# Shaping a minibinder against a DUF370 domain-containing protein

The target is a bacterial DUF370 domain-containing protein.

Target sequence: MMYIDLEVKTALIVHGFDENNQEIVERVQETDYVRKLISIDRIQSISKQYLLVTSSHGRMMYWEYNCSIDELKQLLHRNSLMIN

Starting minibinder, 94 residues: SDERLLSEILTVLEMLKEIVPEELRKKIRKLIRRLEEARRKHPAGEAVRLARKILKEFIEEIKGLEVENQDYKDNVLEVAEDLLAAAEEEIASQ

Nobody has measured binding here; every structure and outcome below is a computer prediction.

## Helices 4 and 1 at the target's R42 and N-terminus

Round 1 makes the change E78R in the binder's helix 4, and the variant underperforms the starting design in silico. E78 lies against the target's R42, forms a salt bridge with it and hydrogen bonds to the backbone of target S56. An arginine still reaches both residues, but it puts a positive charge beside R42, and the binder's D82 loses its own salt bridge to R42 as well. Charge repulsion is the likely cause. The starting design remains the parent sequence, the one each round builds on until a variant outperforms it.

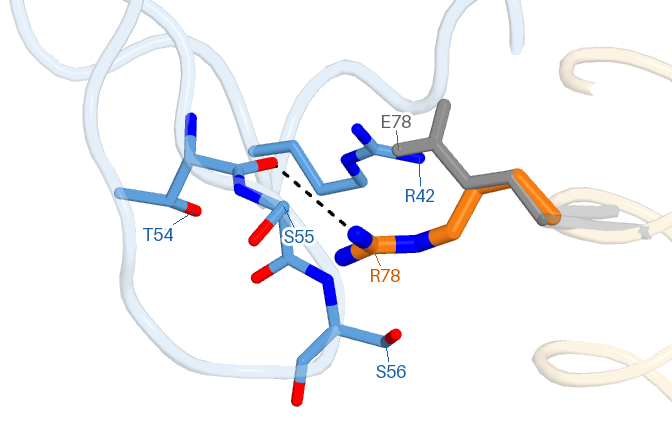
E78R near target R42, S55 and S56, with the old side chain in gray, the new one in orange and the target's residues in blue. Each close-up shows one of several predicted models, with close polar atoms joined by dashes; some don't hold up in repeat predictions, and the text doesn't count them.

Round 2 pairs M15Y with D82Y and scores far below the parent sequence. In the parent, M15 on helix 1 rests against target L37, while D82 hydrogen bonds to target Y3 and pairs with the charge of R42. The variant cannot be placed reliably on the target, so there are no new contacts to read. Added bulk at either site or the missing negative charge could be responsible.

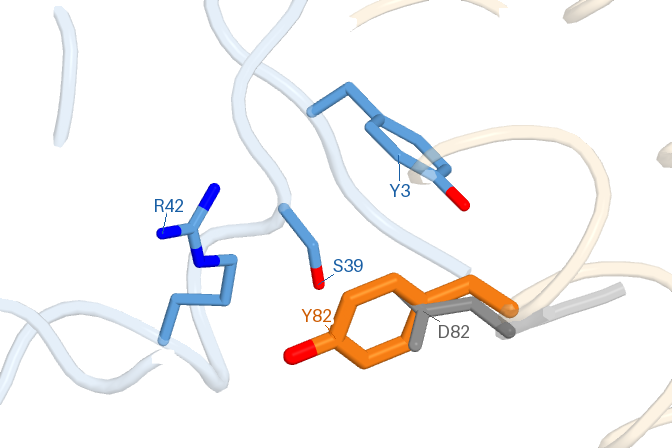
D82Y, shown with target Y3, S39 and R42.

In round 3, E8A scores level with the parent sequence. This helix 1 position only grazes the target's M1, as either glutamate or alanine, so its side chain seems to contribute little. The change is not kept.

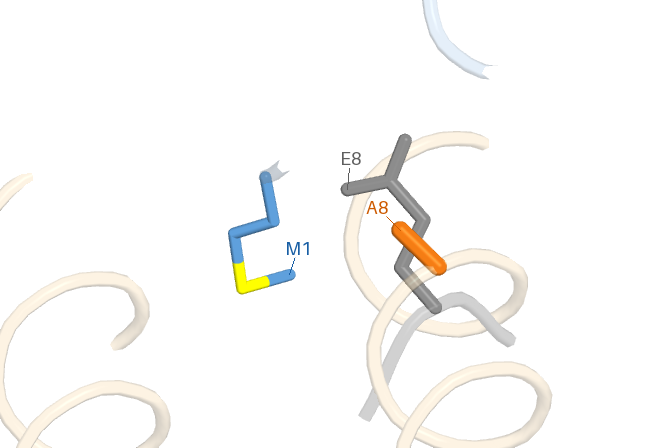
E8A beside target M1.

## Along the target strand from V34 to L37

Round 4 tries N75I, which underperforms by a wide margin in silico. N75, on helix 4, sits against target K36 and hydrogen bonds to the backbone of target L37. With isoleucine there, the prediction settles on no trustworthy complex. An asparagine amide suits the exposed polar backbone of a strand, and a branched hydrocarbon cannot supply that hydrogen bond, which plausibly accounts for part of the drop.

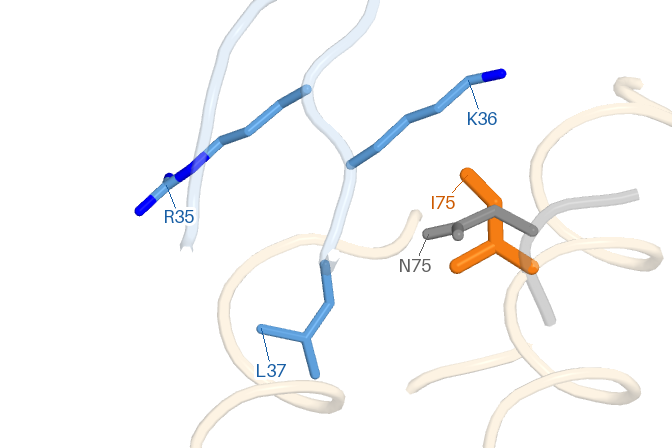
N75I alongside target R35, K36 and L37.

With D71E, round 5 outperforms the parent sequence in silico. D71, also on helix 4, contacts target V34. Glutamate keeps that contact and adds a salt bridge to target K36. The charge is the same, so the gain probably comes from reach: one more methylene brings the carboxylate within range of the lysine. D71E joins the parent sequence.

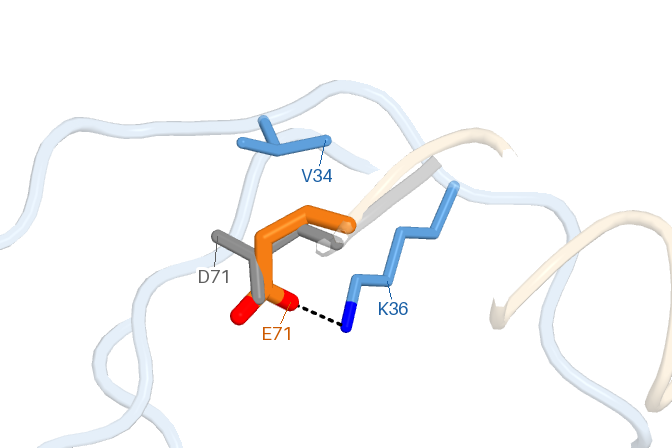
D71E with target V34 and K36.

Round 6 combines I19D and Y72F, and the pair scores far below the new parent. I19, on helix 1, lies across target R35, K36 and L37. Aspartate retains only the R35 contact and brings its negative charge close to the target's D5. On helix 4, F72 touches target V34 just as tyrosine does, and V79 gains a contact with target L37. Lost packing and repulsion at position 19 look like the larger problem, although neither change is tested alone.

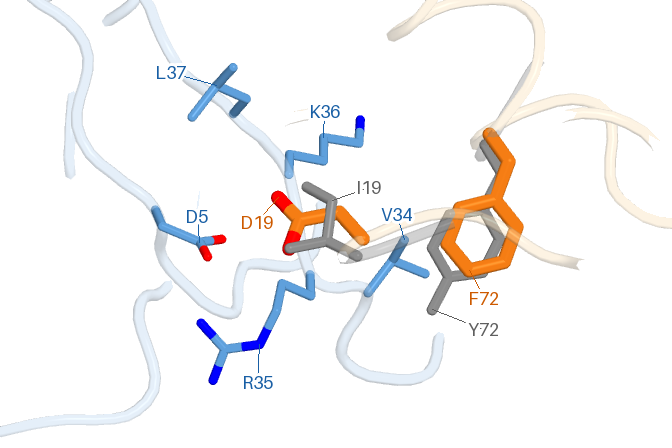
I19D and Y72F among target D5, V34, R35, K36 and L37.

## Around the target's R42, S56 and H57

Round 7 tests E78A, and it roughly ties with the parent sequence. Alanine gives up the salt bridge to target R42 and the hydrogen bond to the S56 backbone, leaving only a faint contact with R42. Those polar contacts apparently bring little net benefit, perhaps because a charged group must shed water to make them. This also suggests that E78R suffers more from the arginine it adds than from the glutamate it removes. The parent is unchanged.

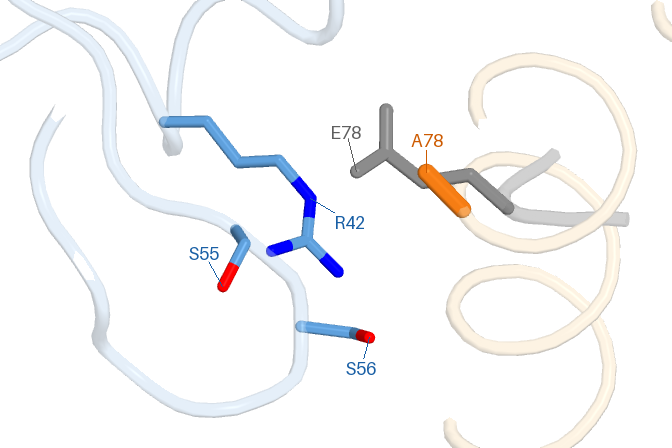
E78A facing target R42, S55 and S56.

Round 8 makes K63E together with E78A and scores above the parent sequence. K63, on helix 3, has no consistent contact with the target, whereas E63 hydrogen bonds to target H57. A78 now nestles against target S56 and makes a backbone hydrogen bond with R42. Elsewhere, the binder's E81 gains a salt bridge to R42, and its E71 gains a hydrogen bond to target T10.

Since E78A alone is neutral, K63E appears to drive the gain, either by itself or in cooperation with the smaller residue at 78. Both changes are carried forward.

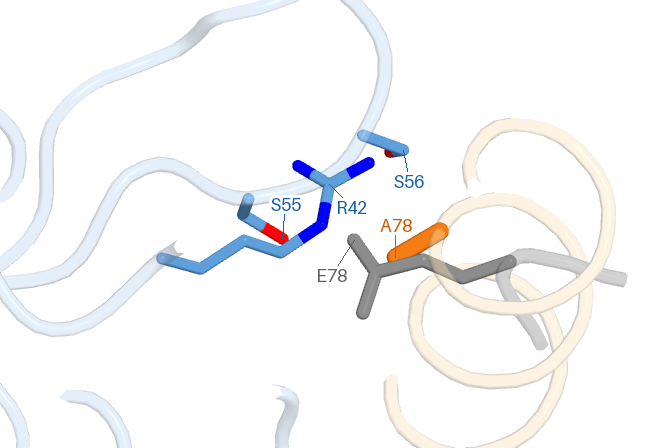
E78A, as made in round 8, with target R42, S55 and S56.

In round 9, N69I plus E81N underperforms the parent in silico. N69, in a binder loop, only brushes target V34, and isoleucine makes no lasting contact. E81 has more to lose: its salt bridge to target R42, its packing against S56 and a hydrogen bond to the H57 backbone. The shorter, neutral asparagine keeps none of these. The binder's E71 also lets go of T10, and A78 loses its R42 hydrogen bond and S56 contact. E81N is the likelier cause, though the pairing leaves that unproven.

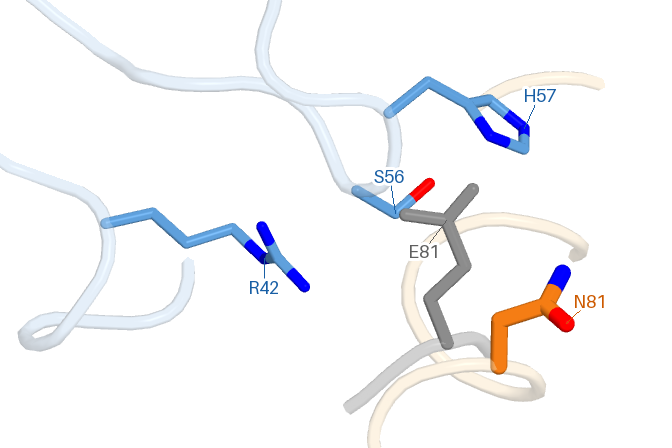
E81N next to target R42, S56 and H57.

## Where helices 1 and 4 meet the target's strands

Round 10 introduces I19W and V79Y, and the result falls far below the parent sequence. In the parent, I19 covers target R35 through L37, and V79 leans on target Y3. No dependable binding arrangement emerges for the variant. Both sites already hold compact hydrophobic residues against the target, so one or both may lack room for an aromatic ring.

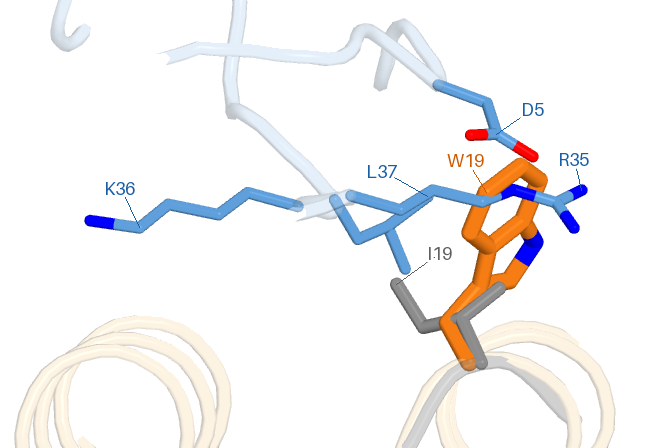
I19W, with the variant superimposed on the parent's pose, near target D5, R35, K36 and L37.

M15Q and E71V, in round 11, underperform heavily in silico. Glutamine at 15 still touches target L37. Valine at 71 preserves the contact with target V34 but cannot form the salt bridge to K36 or the hydrogen bond to T10. Farther along helix 4, A78 loses its R42 hydrogen bond and S56 contact, and E81 loses its salt bridge to R42. Removing the carboxylate that helped in round 5 is a plausible cause, but a more polar neighbor for L37 may cost something too.

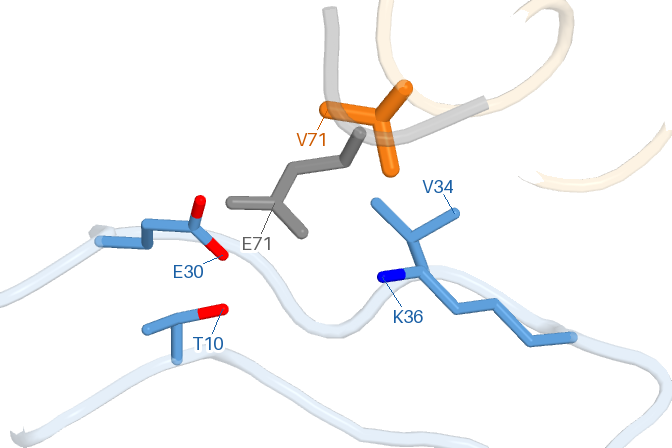
E71V amid target T10, E30, V34 and K36.

Round 12 makes N75S, which scores below the parent sequence. Serine stays in contact with target K36, but the hydrogen bond to the L37 backbone disappears. Polarity alone seems insufficient here, probably because serine is too short to reach where the asparagine amide does.

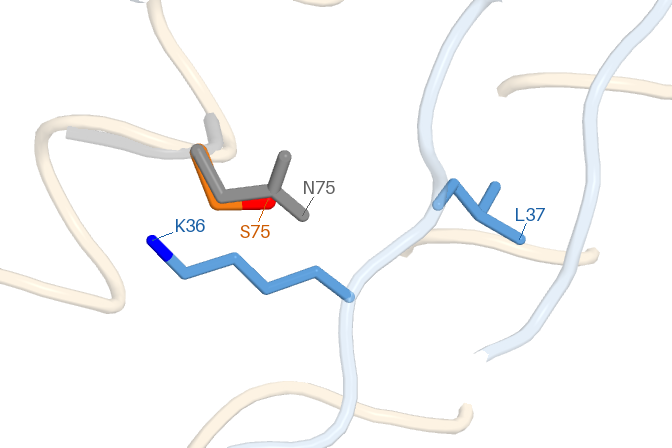
N75S by target K36 and L37.

Round 13 returns to N75I, now on a parent carrying K63E, D71E and E78A, and it again scores far below. The parent's N75 touches target K36 and bonds to the L37 backbone, while the variant has no reliable predicted position. The contacts gained since round 4 do not rescue it. Neither serine nor isoleucine replaces the hydrogen bond, yet isoleucine fares worse, suggesting an extra penalty for nonpolar bulk against a polar backbone.

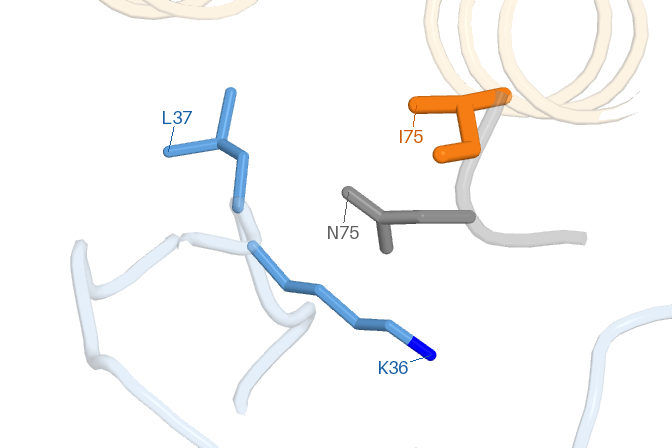
N75I, as made in round 13, with target K36 and L37.

## The target's N-terminus and the binder's periphery

In round 14, I9Y with D82E underperforms the parent in silico. On helix 1, tyrosine turns a glancing contact with target M1 into a closer one. E82 keeps aspartate's hydrogen bond to target Y3 and salt bridge to R42, and lies against both side chains. The binder also gains hydrogen bonds from E8 to the M1 backbone and from E81 to S56.

Against that, E71 loses target T10, and A78 loses its R42 hydrogen bond and S56 contact. One reading is that the larger side chains shift how helix 4 sits, though the blame cannot be assigned to either. New contacts near a change do not guarantee a better design.

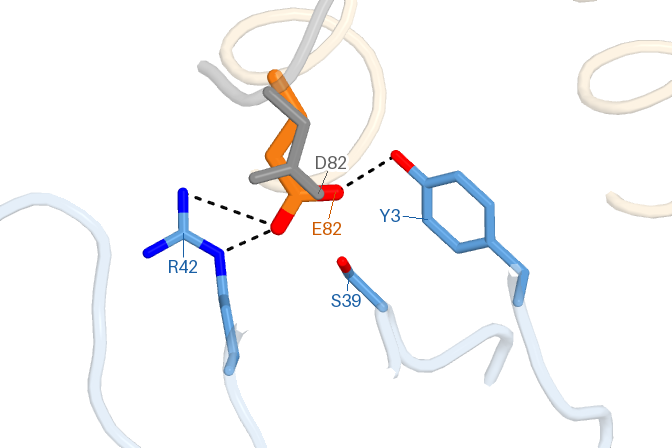
D82E with target Y3, S39 and R42.

Round 15, E60A, scores on a par with the parent sequence. Neither residue at this helix 3 position engages the target consistently, which fits the neutral result. E60 stays.

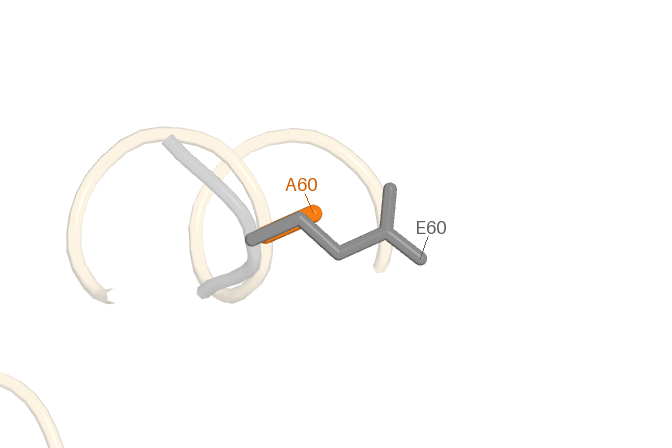
E60A, with no target residue near enough to draw.

Round 16 tries I9W and outperforms the parent in silico. Like isoleucine, tryptophan only skims target M1, and the contact gained is elsewhere, where the binder's A78 settles against target R42. The contacts do not really explain this improvement. It does show that position 9 can accept a large aromatic residue, and I9W enters the parent sequence.

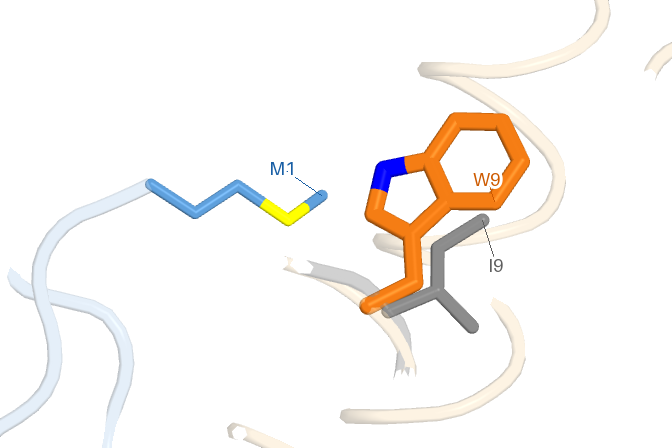
I9W near target M1.

T11H, in round 17, comes out about even with the updated parent. Although it is on helix 1, position 11 makes no sustained target contact as threonine or histidine, so the new ring presumably has no partner. The change is dropped.

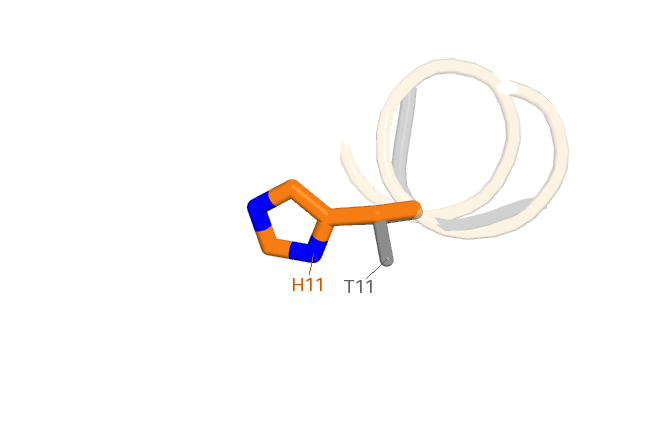
T11H, with no target residue within drawing distance.

## The glutamates of helix 4 and neighboring helix 3

Round 18 combines E71Q and E81I, scoring below the parent sequence. Glutamine at 71 touches target V34 and K36, but trades the K36 salt bridge for a hydrogen bond and no longer bonds to T10. Isoleucine at 81 keeps the contact with target S56 while losing the R42 salt bridge and the hydrogen bond to the H57 backbone. Both positions still touch the target, which suggests that their charged and polar interactions matter, though their separate shares are unknown.

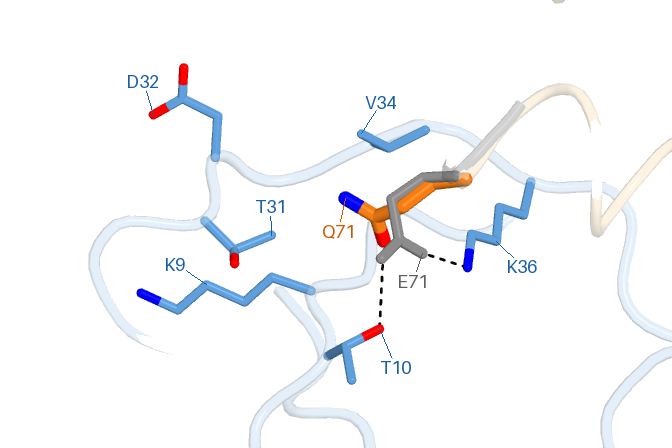
E71Q surrounded by target residues including T10, V34 and K36.

Round 19 makes A47G and I59R, and the variant scores about the same as the parent. Both positions are on helix 3, and neither holds a contact with the target before or after. That probably explains why such different side chains are tolerated. Neither change is kept.

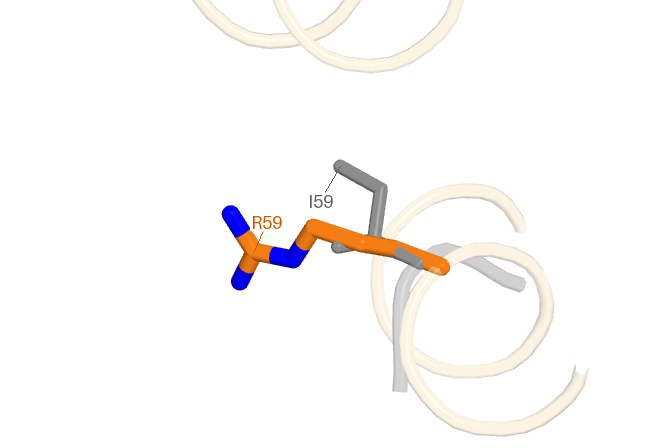
I59R, with no target residue close enough to show.

## What this target wants from a binder

The best design carries I9W, K63E, D71E and E78A. It far outperforms the starting design in silico, and its interface is predicted with confidence.

Final sequence: SDERLLSEWLTVLEMLKEIVPEELRKKIRKLIRRLEEARRKHPAGEAVRLARKILKEFIEEIEGLEVENQEYKDNVLAVAEDLLAAAEEEIASQ

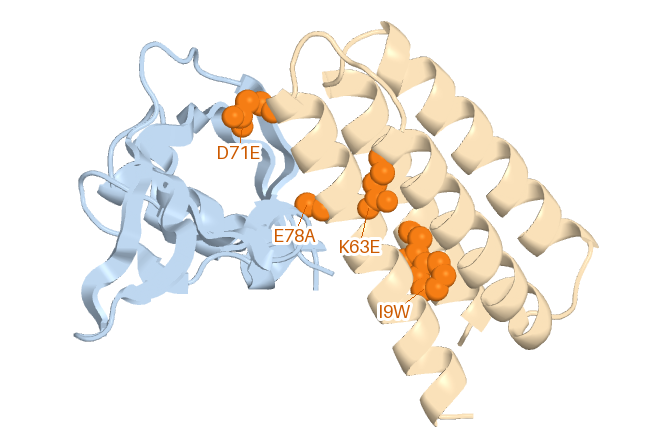
The whole final complex, with the target in pale blue, the binder in pale orange and the side chains that differ from the start as orange spheres.

The predictions favor a hydrophobic face built from helices 1 and 4. The binder's V12 meets target Y3, M15 and L16 meet L37, I19 spans R35 to L37, Y72 rests on V34, and L83 rests on M1. Among these contacts, binder position 75 is best left as asparagine, whose amide can reach the target's L37 backbone.

Around that face, the predictions favor acidic side chains of the right length. These are glutamate at binder position 71 for target K36 and T10, glutamate at 81 and aspartate at 82 for target R42, and glutamate at 63 for target H57. Alanine is enough at 78 in that company. Tryptophan is favored at 9, for reasons the contacts leave open, while the changes at 8, 11, 47, 59 and 60 make little difference.

The predictions argue against a positive charge at binder position 78, beside target R42, and against serine or especially isoleucine at 75. With less certainty, because these changes come in pairs, they also discourage an acid at 19 near target D5, aromatic bulk at 15, 19, 79 or 82, and neutral replacements for the glutamates at 71 and 81.